A lone tyrosine stood out at the site examined on the bacterial transcriptional regulatory protein AfsQ1, a largely helical surface that mixed hydrophobic and charged side chains. A 121-residue nanobody was varied against this target, one substitution at a time. All structures and outcomes were computational predictions, and none was measured at the bench.

Target sequence: MSEKKILFVDDEVQILQMLEEAFKLYDYKVLTAESAESALEILAKESIMVMFLDLKLPGMSGIDLCRQIRKKNQIAVIHALTGYSNFFGLLECRSAGFDDFFIKPVGLKALFKAAESAFEKIERWKVFEYDLA

Starting nanobody: QVQLQESGGGLEQPGGSLRLSCATSGVDLDSYIIGWYRQAPGKQRELVATFIVDDTIKYADFVEGRFTISRDNAKNTVYLQMNGLRPEDTAVYYCHAMGLDYSSGLYYQYWGQGTQVTVSS

Structure prediction before any mutation:
């Protein structure tokens, strides 16, 4: 079975630490980044197909990060996380290439369900012989 | 304040049964993801069974239908019925709860102290 990798990008370290602990205990390989730039460094080294991006990040926004990711990866399932004060609108998220979005605070059950659905989707797509790297 | 206390562990023969209990306080069983994990010597802690979305239950593959998670909301207690015990089930079993505090926006997780299950070879 392929290792199930998830990337979380959020500038709040305590949220990342808890998400890492929660998802690791459910057999996910979790990578975390505190900025868009750090996320891009990770993505240059790792093949990750399921992601959760906070829209408000220091420097480059989560919207801009998603656009950068989509230049090289049209297949990954990318979820937006946003607070009301940082909401950029549905059209902007969809045009950037997000597959779905969640308004903070978001419960762990919702995030687990989203991740499970994302991997089921990716697994189904393997029958098309895509290089998912 | 959230507290989790496990009980019901012990020594058992292969093929035997044990029922673990996790008494909770300060936990809303309908709002928290709550379940059982285990850790064998020298191994990483791993999920055994948990309640997730809308009382949906997830079991680890190694359970193979032998264990059943349940709960009694009136007693604030979560159970793990363990049947068909095998030597490889030997581990410390932990109750685990996690949830979101909507007032603070912070995620909390809690672990009990664990209860030892030993299945003789």

Residues were numbered sequentially along each chain, without an antibody numbering scheme.

The first mutant, p.Ile52Phe, altered CDR2 of the binder. The starting design could not be placed reliably on the target, so the contacts of Ile52 were unknown. When the substitution was introduced, predicted binding held about steady. The placement remained uncertain, and the starting design stayed the current lead.

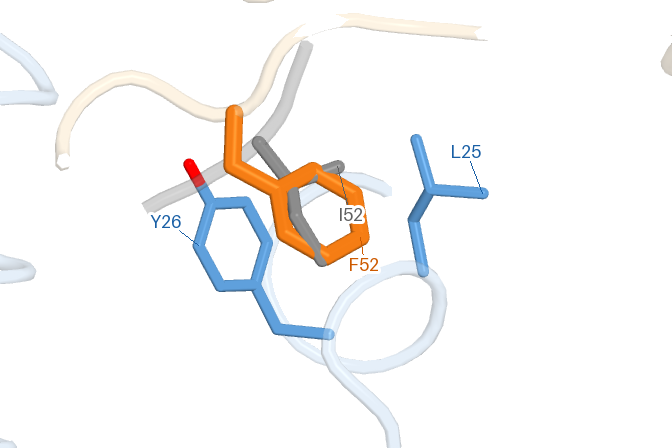
The p.Ile52Phe site, with the old binder overlaid on the new pose, the old side chain gray, the new one orange, and target Leu25 and Tyr26 blue. The close-ups each come from a single predicted structure, whose polar contacts are dashed; the discussion ignores those that don't recur across predictions.

The substitution p.Thr50Gln lengthened a polar CDR2 side chain whose partners were also unknown. Engineered into the current lead, it loosened predicted binding and was dropped. No dependable structure emerged to explain why.

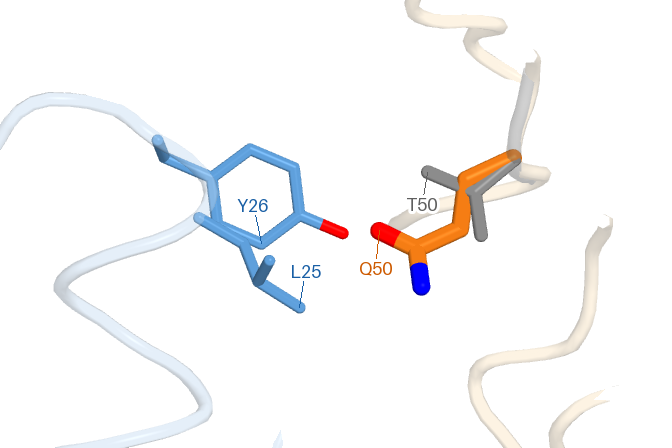
The p.Thr50Gln site near target Leu25 and Tyr26, with the old binder overlaid on the new pose.

Next, p.Val53Lys put a positive charge in place of a small hydrophobic CDR2 residue with undefined contacts. Modeling suggested that the binder lost affinity. The lysine could not be located with confidence, and valine was kept.

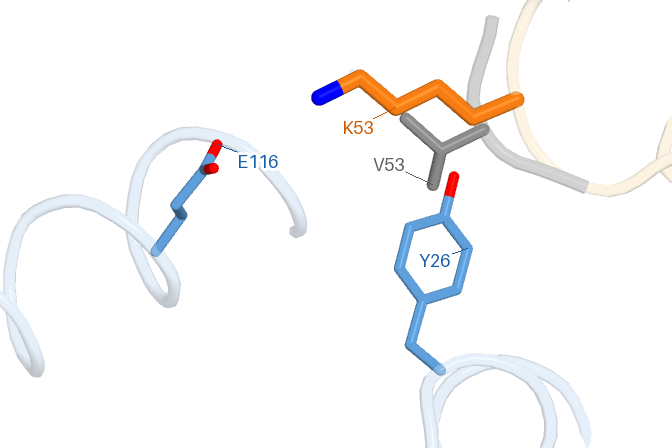
The p.Val53Lys site near target Tyr26 and Glu116, with the old binder overlaid on the new pose.

In CDR3, p.Met98Pro replaced a flexible residue that had no established partners. For this binder, the substitution was predicted to hinder binding and was rejected. Proline may have constrained the backbone unfavorably, although the complex was too uncertain to tell.

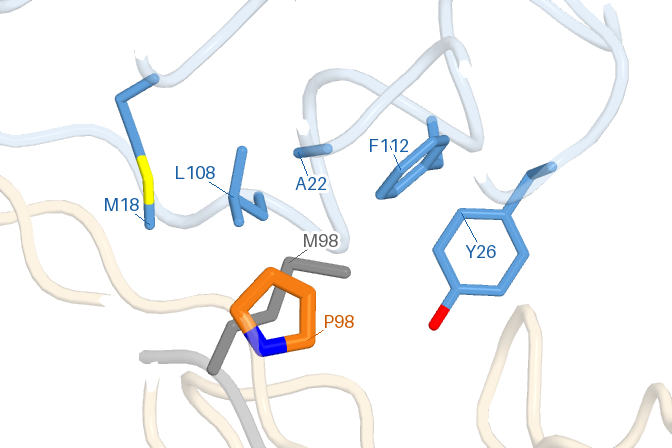
The p.Met98Pro site with target Met18, Ala22, Tyr26, Leu108 and Phe112.

The mutant p.Tyr107Leu removed an aromatic ring, likewise of unknown role, from CDR3. The modeled hold on the target was essentially unchanged. The binder still lacked a settled orientation, and tyrosine was retained.

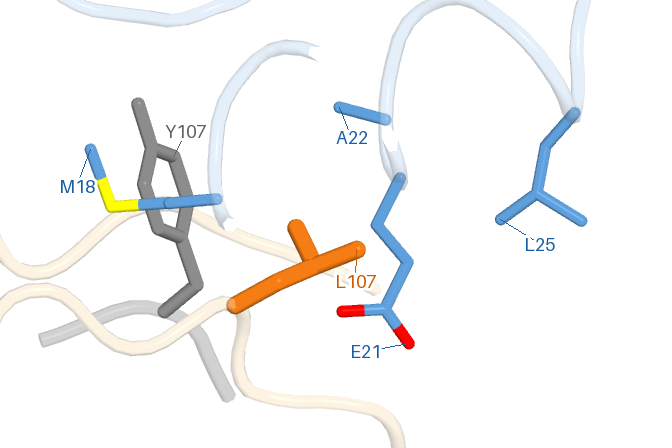
The p.Tyr107Leu site near target Met18, Glu21, Ala22 and Leu25, with the old binder overlaid on the new pose.

With p.Met98Trp, the still unplaced methionine gave way to a bulky indole. Relative to the current lead, the predicted interaction was neither clearly stronger nor weaker. No contacts could be assigned, and the substitution was not adopted.

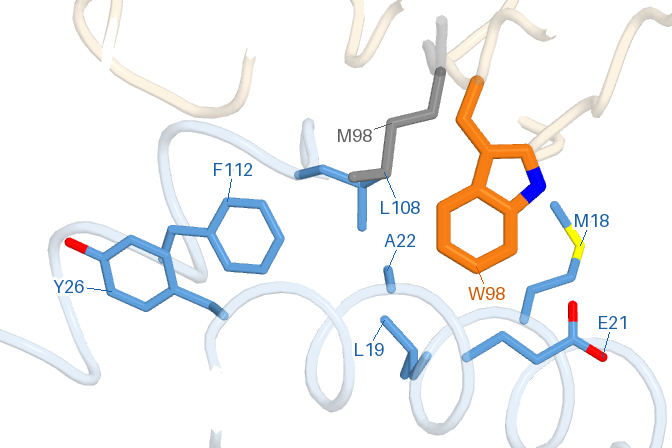
The p.Met98Trp site with target residues including Met18, Glu21, Tyr26 and Phe112.

The substitution p.Gln109Arg added a positive charge to CDR3, where the glutamine had no defined partner. Its introduction gave tighter predicted binding, and this mutant became the current lead. The binder now took up a credible position, with its Arg109 forming a salt bridge to target Glu21. That charge pair plausibly helped to fix one orientation.

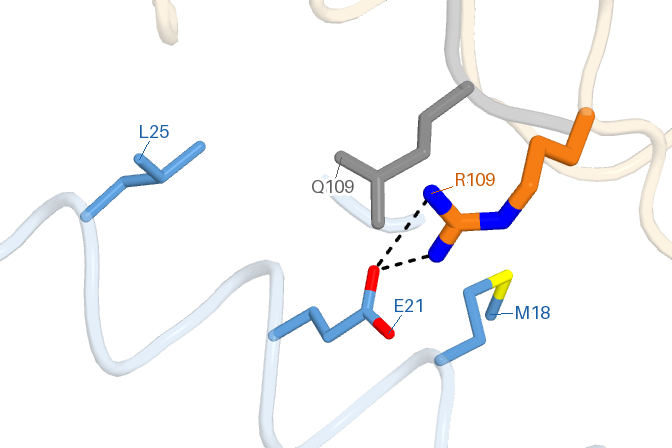
The p.Gln109Arg site with target Met18, Glu21 and Leu25.

In CDR1, p.Asp30Ser replaced an aspartate that only grazed target Lys109. Built into the current lead, it roughly preserved predicted binding and was not kept. Ser30 made no persistent target contact, suggesting that this peripheral position contributed little.

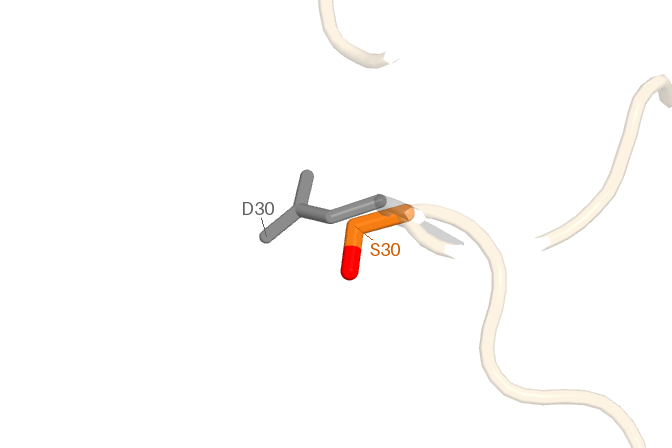
The p.Asp30Ser site, with no target residue near enough to be drawn.

The mutant p.Ile33Trp enlarged a CDR1 side chain that lay against target Ala22, Leu25, Leu108 and Phe112. Modeling indicated a large loss of affinity, and the mutant was discarded. The binder could no longer be placed reliably. Isoleucine probably filled a hydrophobic hollow that had no room for an indole.

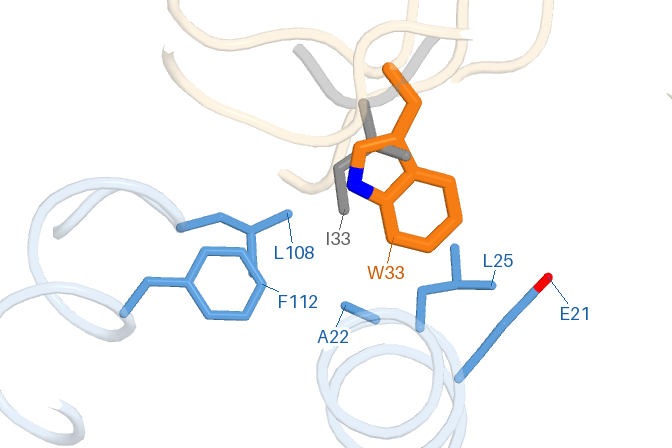
The p.Ile33Trp site with target Glu21, Ala22, Leu25, Leu108 and Phe112.

The substitution p.Tyr107Ile changed a CDR3 residue that now rested on target Gln14, Ile15 and Met18. It was computed to be about neutral for binding, and tyrosine stayed. Ile107 kept Gln14 and Met18, while binder Tyr102 picked up target Ile15 and Leu81 and a hydrogen bond to Asp10. Binder Val53 and Leu100 lost touch with target Tyr26 and Gly107, respectively, so gains and losses may have canceled.

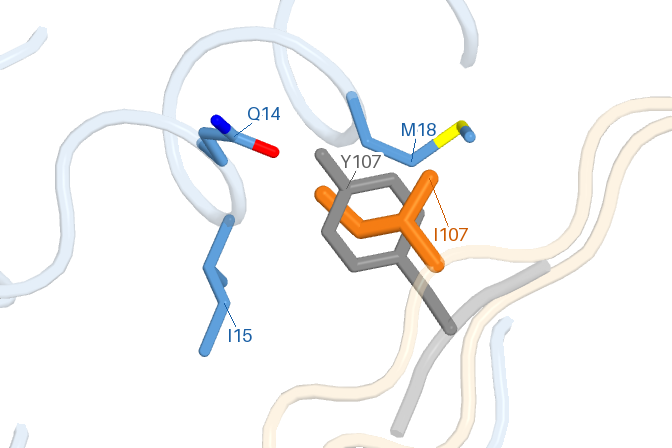
The p.Tyr107Ile site with target Gln14, Ile15 and Met18.

In CDR2, p.Thr56Ile replaced a threonine that leaned on target Tyr26. With this substitution, the predicted hold tightened, and it joined Arg109 in the current lead. Ile56 touched the same tyrosine. Its larger, wholly nonpolar side chain probably suited the aromatic ring better than one bearing a hydroxyl.

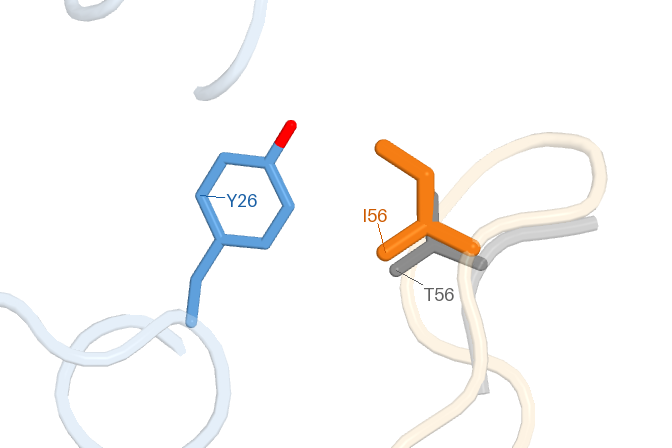
The p.Thr56Ile site with target Tyr26.

The mutant p.Val53Pro altered a binder residue in contact with target Lys109 and Phe112. Compared with the current lead, the modeled interaction was weaker, and valine was retained. Pro53 met both residues too, so the contacts did not explain the loss. A restricted CDR2 backbone was one possible cause.

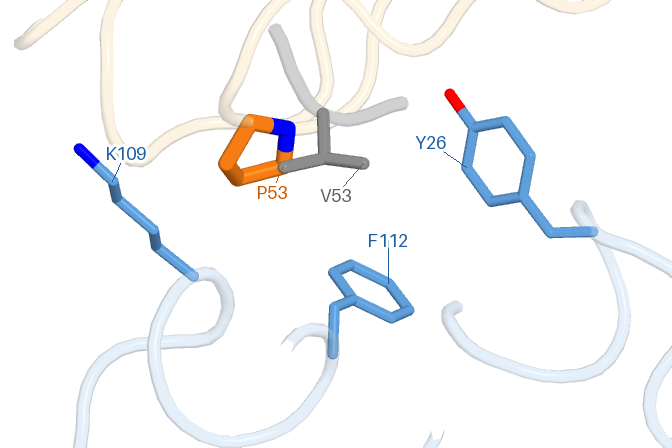
The p.Val53Pro site with target Tyr26, Lys109 and Phe112.

The substitution p.Ile52Leu moved the branch point of a side chain that touched target Leu25, Tyr26 and Phe112. Once it was introduced, predicted binding was looser, and it was set aside. Leu52 no longer reached Phe112. Binder Asp54 and the Val53 backbone gained hydrogen bonds to Tyr26, but Asp54 lost its salt bridge to target Lys109, and binder Ile33 and Ile56 parted from Leu108 and Tyr26, respectively. The altered shape apparently shifted the loop at the expense of its packing.

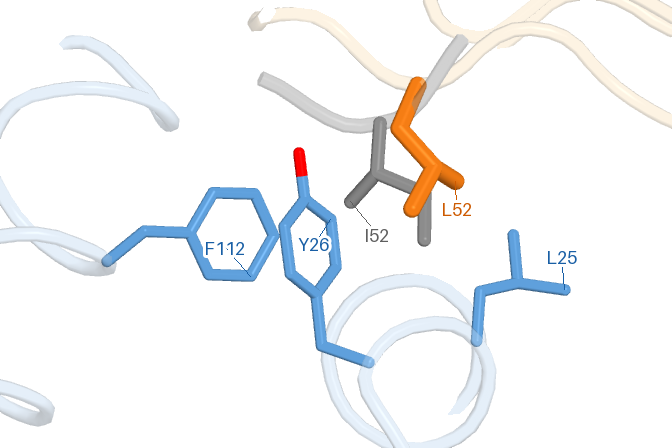
The p.Ile52Leu site with target Leu25, Tyr26 and Phe112.

With p.Met98Tyr, an aromatic ring replaced the CDR3 methionine lying across target Met18, Glu21 and Ala22. Engineered into the current lead, it loosened computed binding and was rejected. Tyr98 had the same partners, which left the cause unclear, although a flexible chain may have followed the helix surface more closely in this pose.

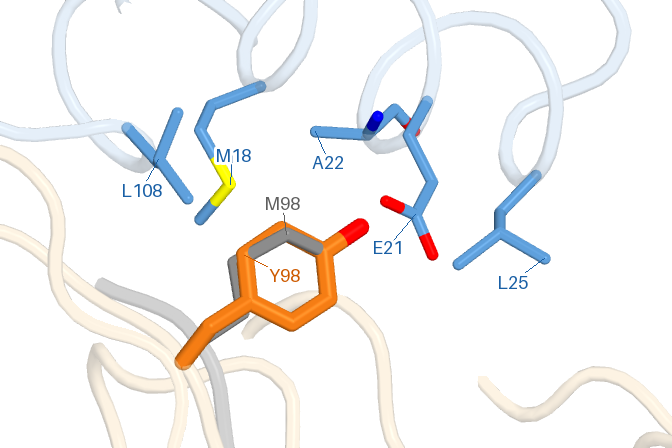
The p.Met98Tyr site with target Met18, Glu21, Ala22, Leu25 and Leu108.

The mutant p.Tyr108Glu placed an acid at a CDR3 position that only brushed target Met18. Modeling suggested that the binder gained affinity, and the substitution was carried into the current lead. Glu108 itself remained at the margin, but binder Asp54 gained a salt bridge to target Lys113, and binder Tyr107 reached target Leu19. The benefit was therefore probably indirect, arising from a small adjustment in how the binder sat.

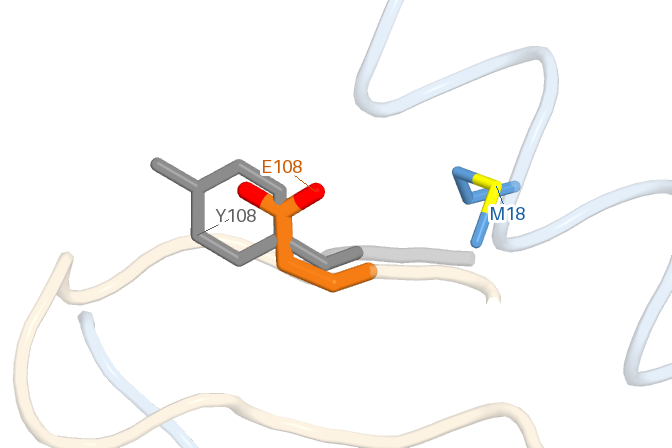
The p.Tyr108Glu site with target Met18.

On this background, p.Ile52Leu was tested again, with Ile52 still against target Leu25, Tyr26 and Phe112. It was predicted to hinder binding and was not kept. Leu52 again lost Phe112, and the binder's Val53 backbone gained a hydrogen bond to Tyr26. Binder Asp54 lost its bridge to target Lys113, and binder Ile56 left Tyr26. The recurring pattern suggested that a hydrogen bond could not make up for the fit of isoleucine.

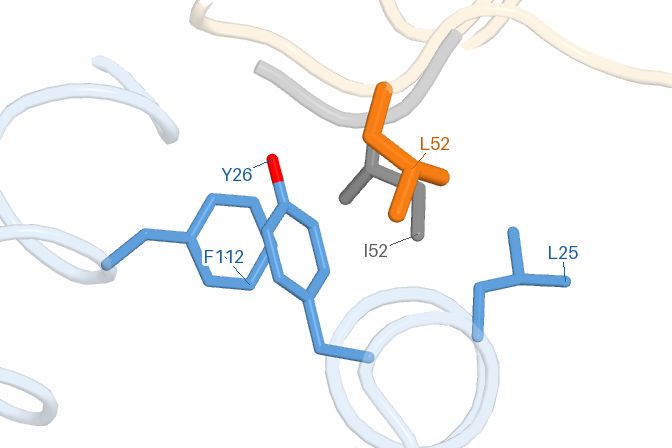
The p.Ile52Leu substitution beside target Leu25, Tyr26 and Phe112.

The substitution p.Met98Leu put a shorter, branched side chain where methionine spanned target Met18, Glu21 and Ala22. The modeled hold on the target loosened, and methionine stayed. Leu98 kept Met18 and Ala22 but lost Glu21. Taken with the tyrosine result, this implied that both reach and flexibility mattered in this pose.

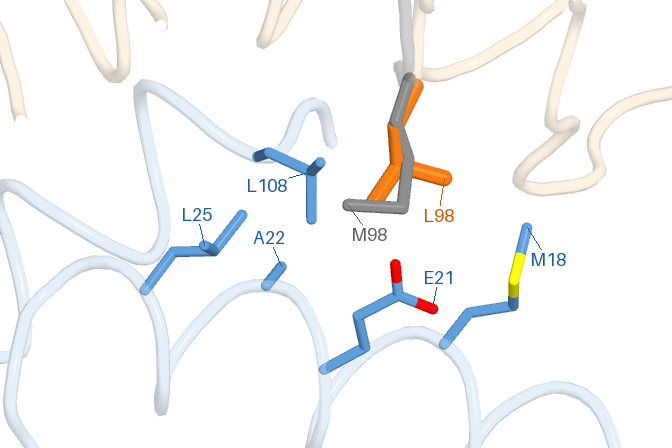
The p.Met98Leu site with target Met18, Glu21, Ala22, Leu25 and Leu108.

The substitution p.Val53Pro was also revisited, with the valine now touching target Tyr26 as well as Lys109 and Phe112. Relative to the current lead, it made the predicted interaction weaker and was dropped. Pro53 retained Lys109 and Phe112 but exchanged its packing against Tyr26 for a backbone hydrogen bond. Since proline had fared worse on both backgrounds, its rigidity seemed a likelier cause than that exchange.

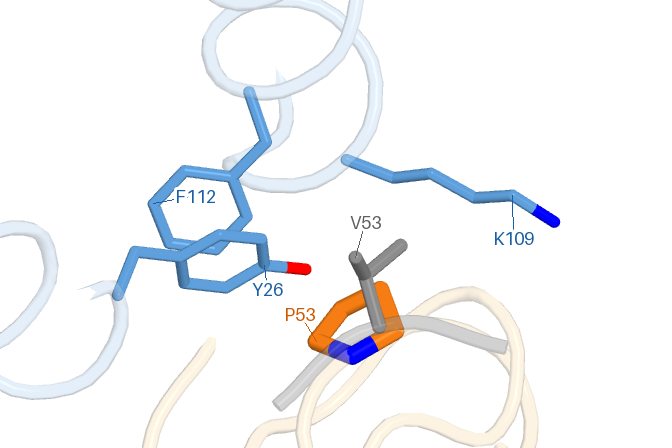
The p.Val53Pro substitution beside target Tyr26, Lys109 and Phe112.

The best design overall combined p.Thr56Ile, p.Tyr108Glu and p.Gln109Arg. It was predicted to bind far better than the starting nanobody, although its interface was modeled with only moderate confidence.

Final sequence: QVQLQESGGGLEQPGGSLRLSCATSGVDLDSYIIGWYRQAPGKQRELVATFIVDDIIKYADFVEGRFTISRDNAKNTVYLQMNGLRPEDTAVYYCHAMGLDYSSGLYERYWGQGTQVTVSS

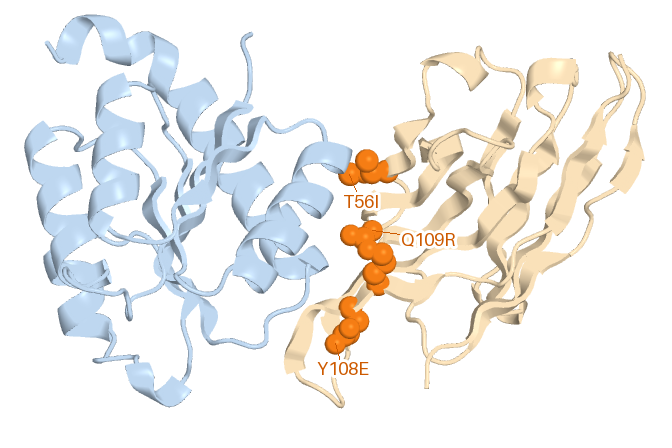
The whole final complex, with the target pale blue, the binder pale orange, and side chains that differ from the start as orange spheres.

The predictions favored a binder with closely fitted hydrophobic side chains at the center of the interface. Binder Ile33 sat among target Ala22, Leu25, Leu108 and Phe112, while the β-branched Ile52, Val53 and Ile56 gathered around target Tyr26. In CDR3, a flexible Met98 covered target Met18, Glu21 and Ala22, and Leu100 lay along the target loop from Pro105 to Gly107. Binder Tyr107 met target Met18, Leu19 and Leu108 and hydrogen-bonded to the Val106 backbone, though isoleucine had been tolerated there.

Around this core, the models favored complementary charges, pairing binder Arg109 with target Glu21, binder Asp54 with target Lys109 and Lys113, and binder Lys58 with target Asp27. Only the first pairing was tested by substitution. Glutamate was also preferred to tyrosine at binder position 108. The predictions argued most strongly against tryptophan at binder position 33, and also against leucine at 52, proline at 53, and leucine or tyrosine at 98. Glutamine at 50, lysine at 53 and proline at 98 were disfavored as well, but were examined only before the binder had a reliable placement.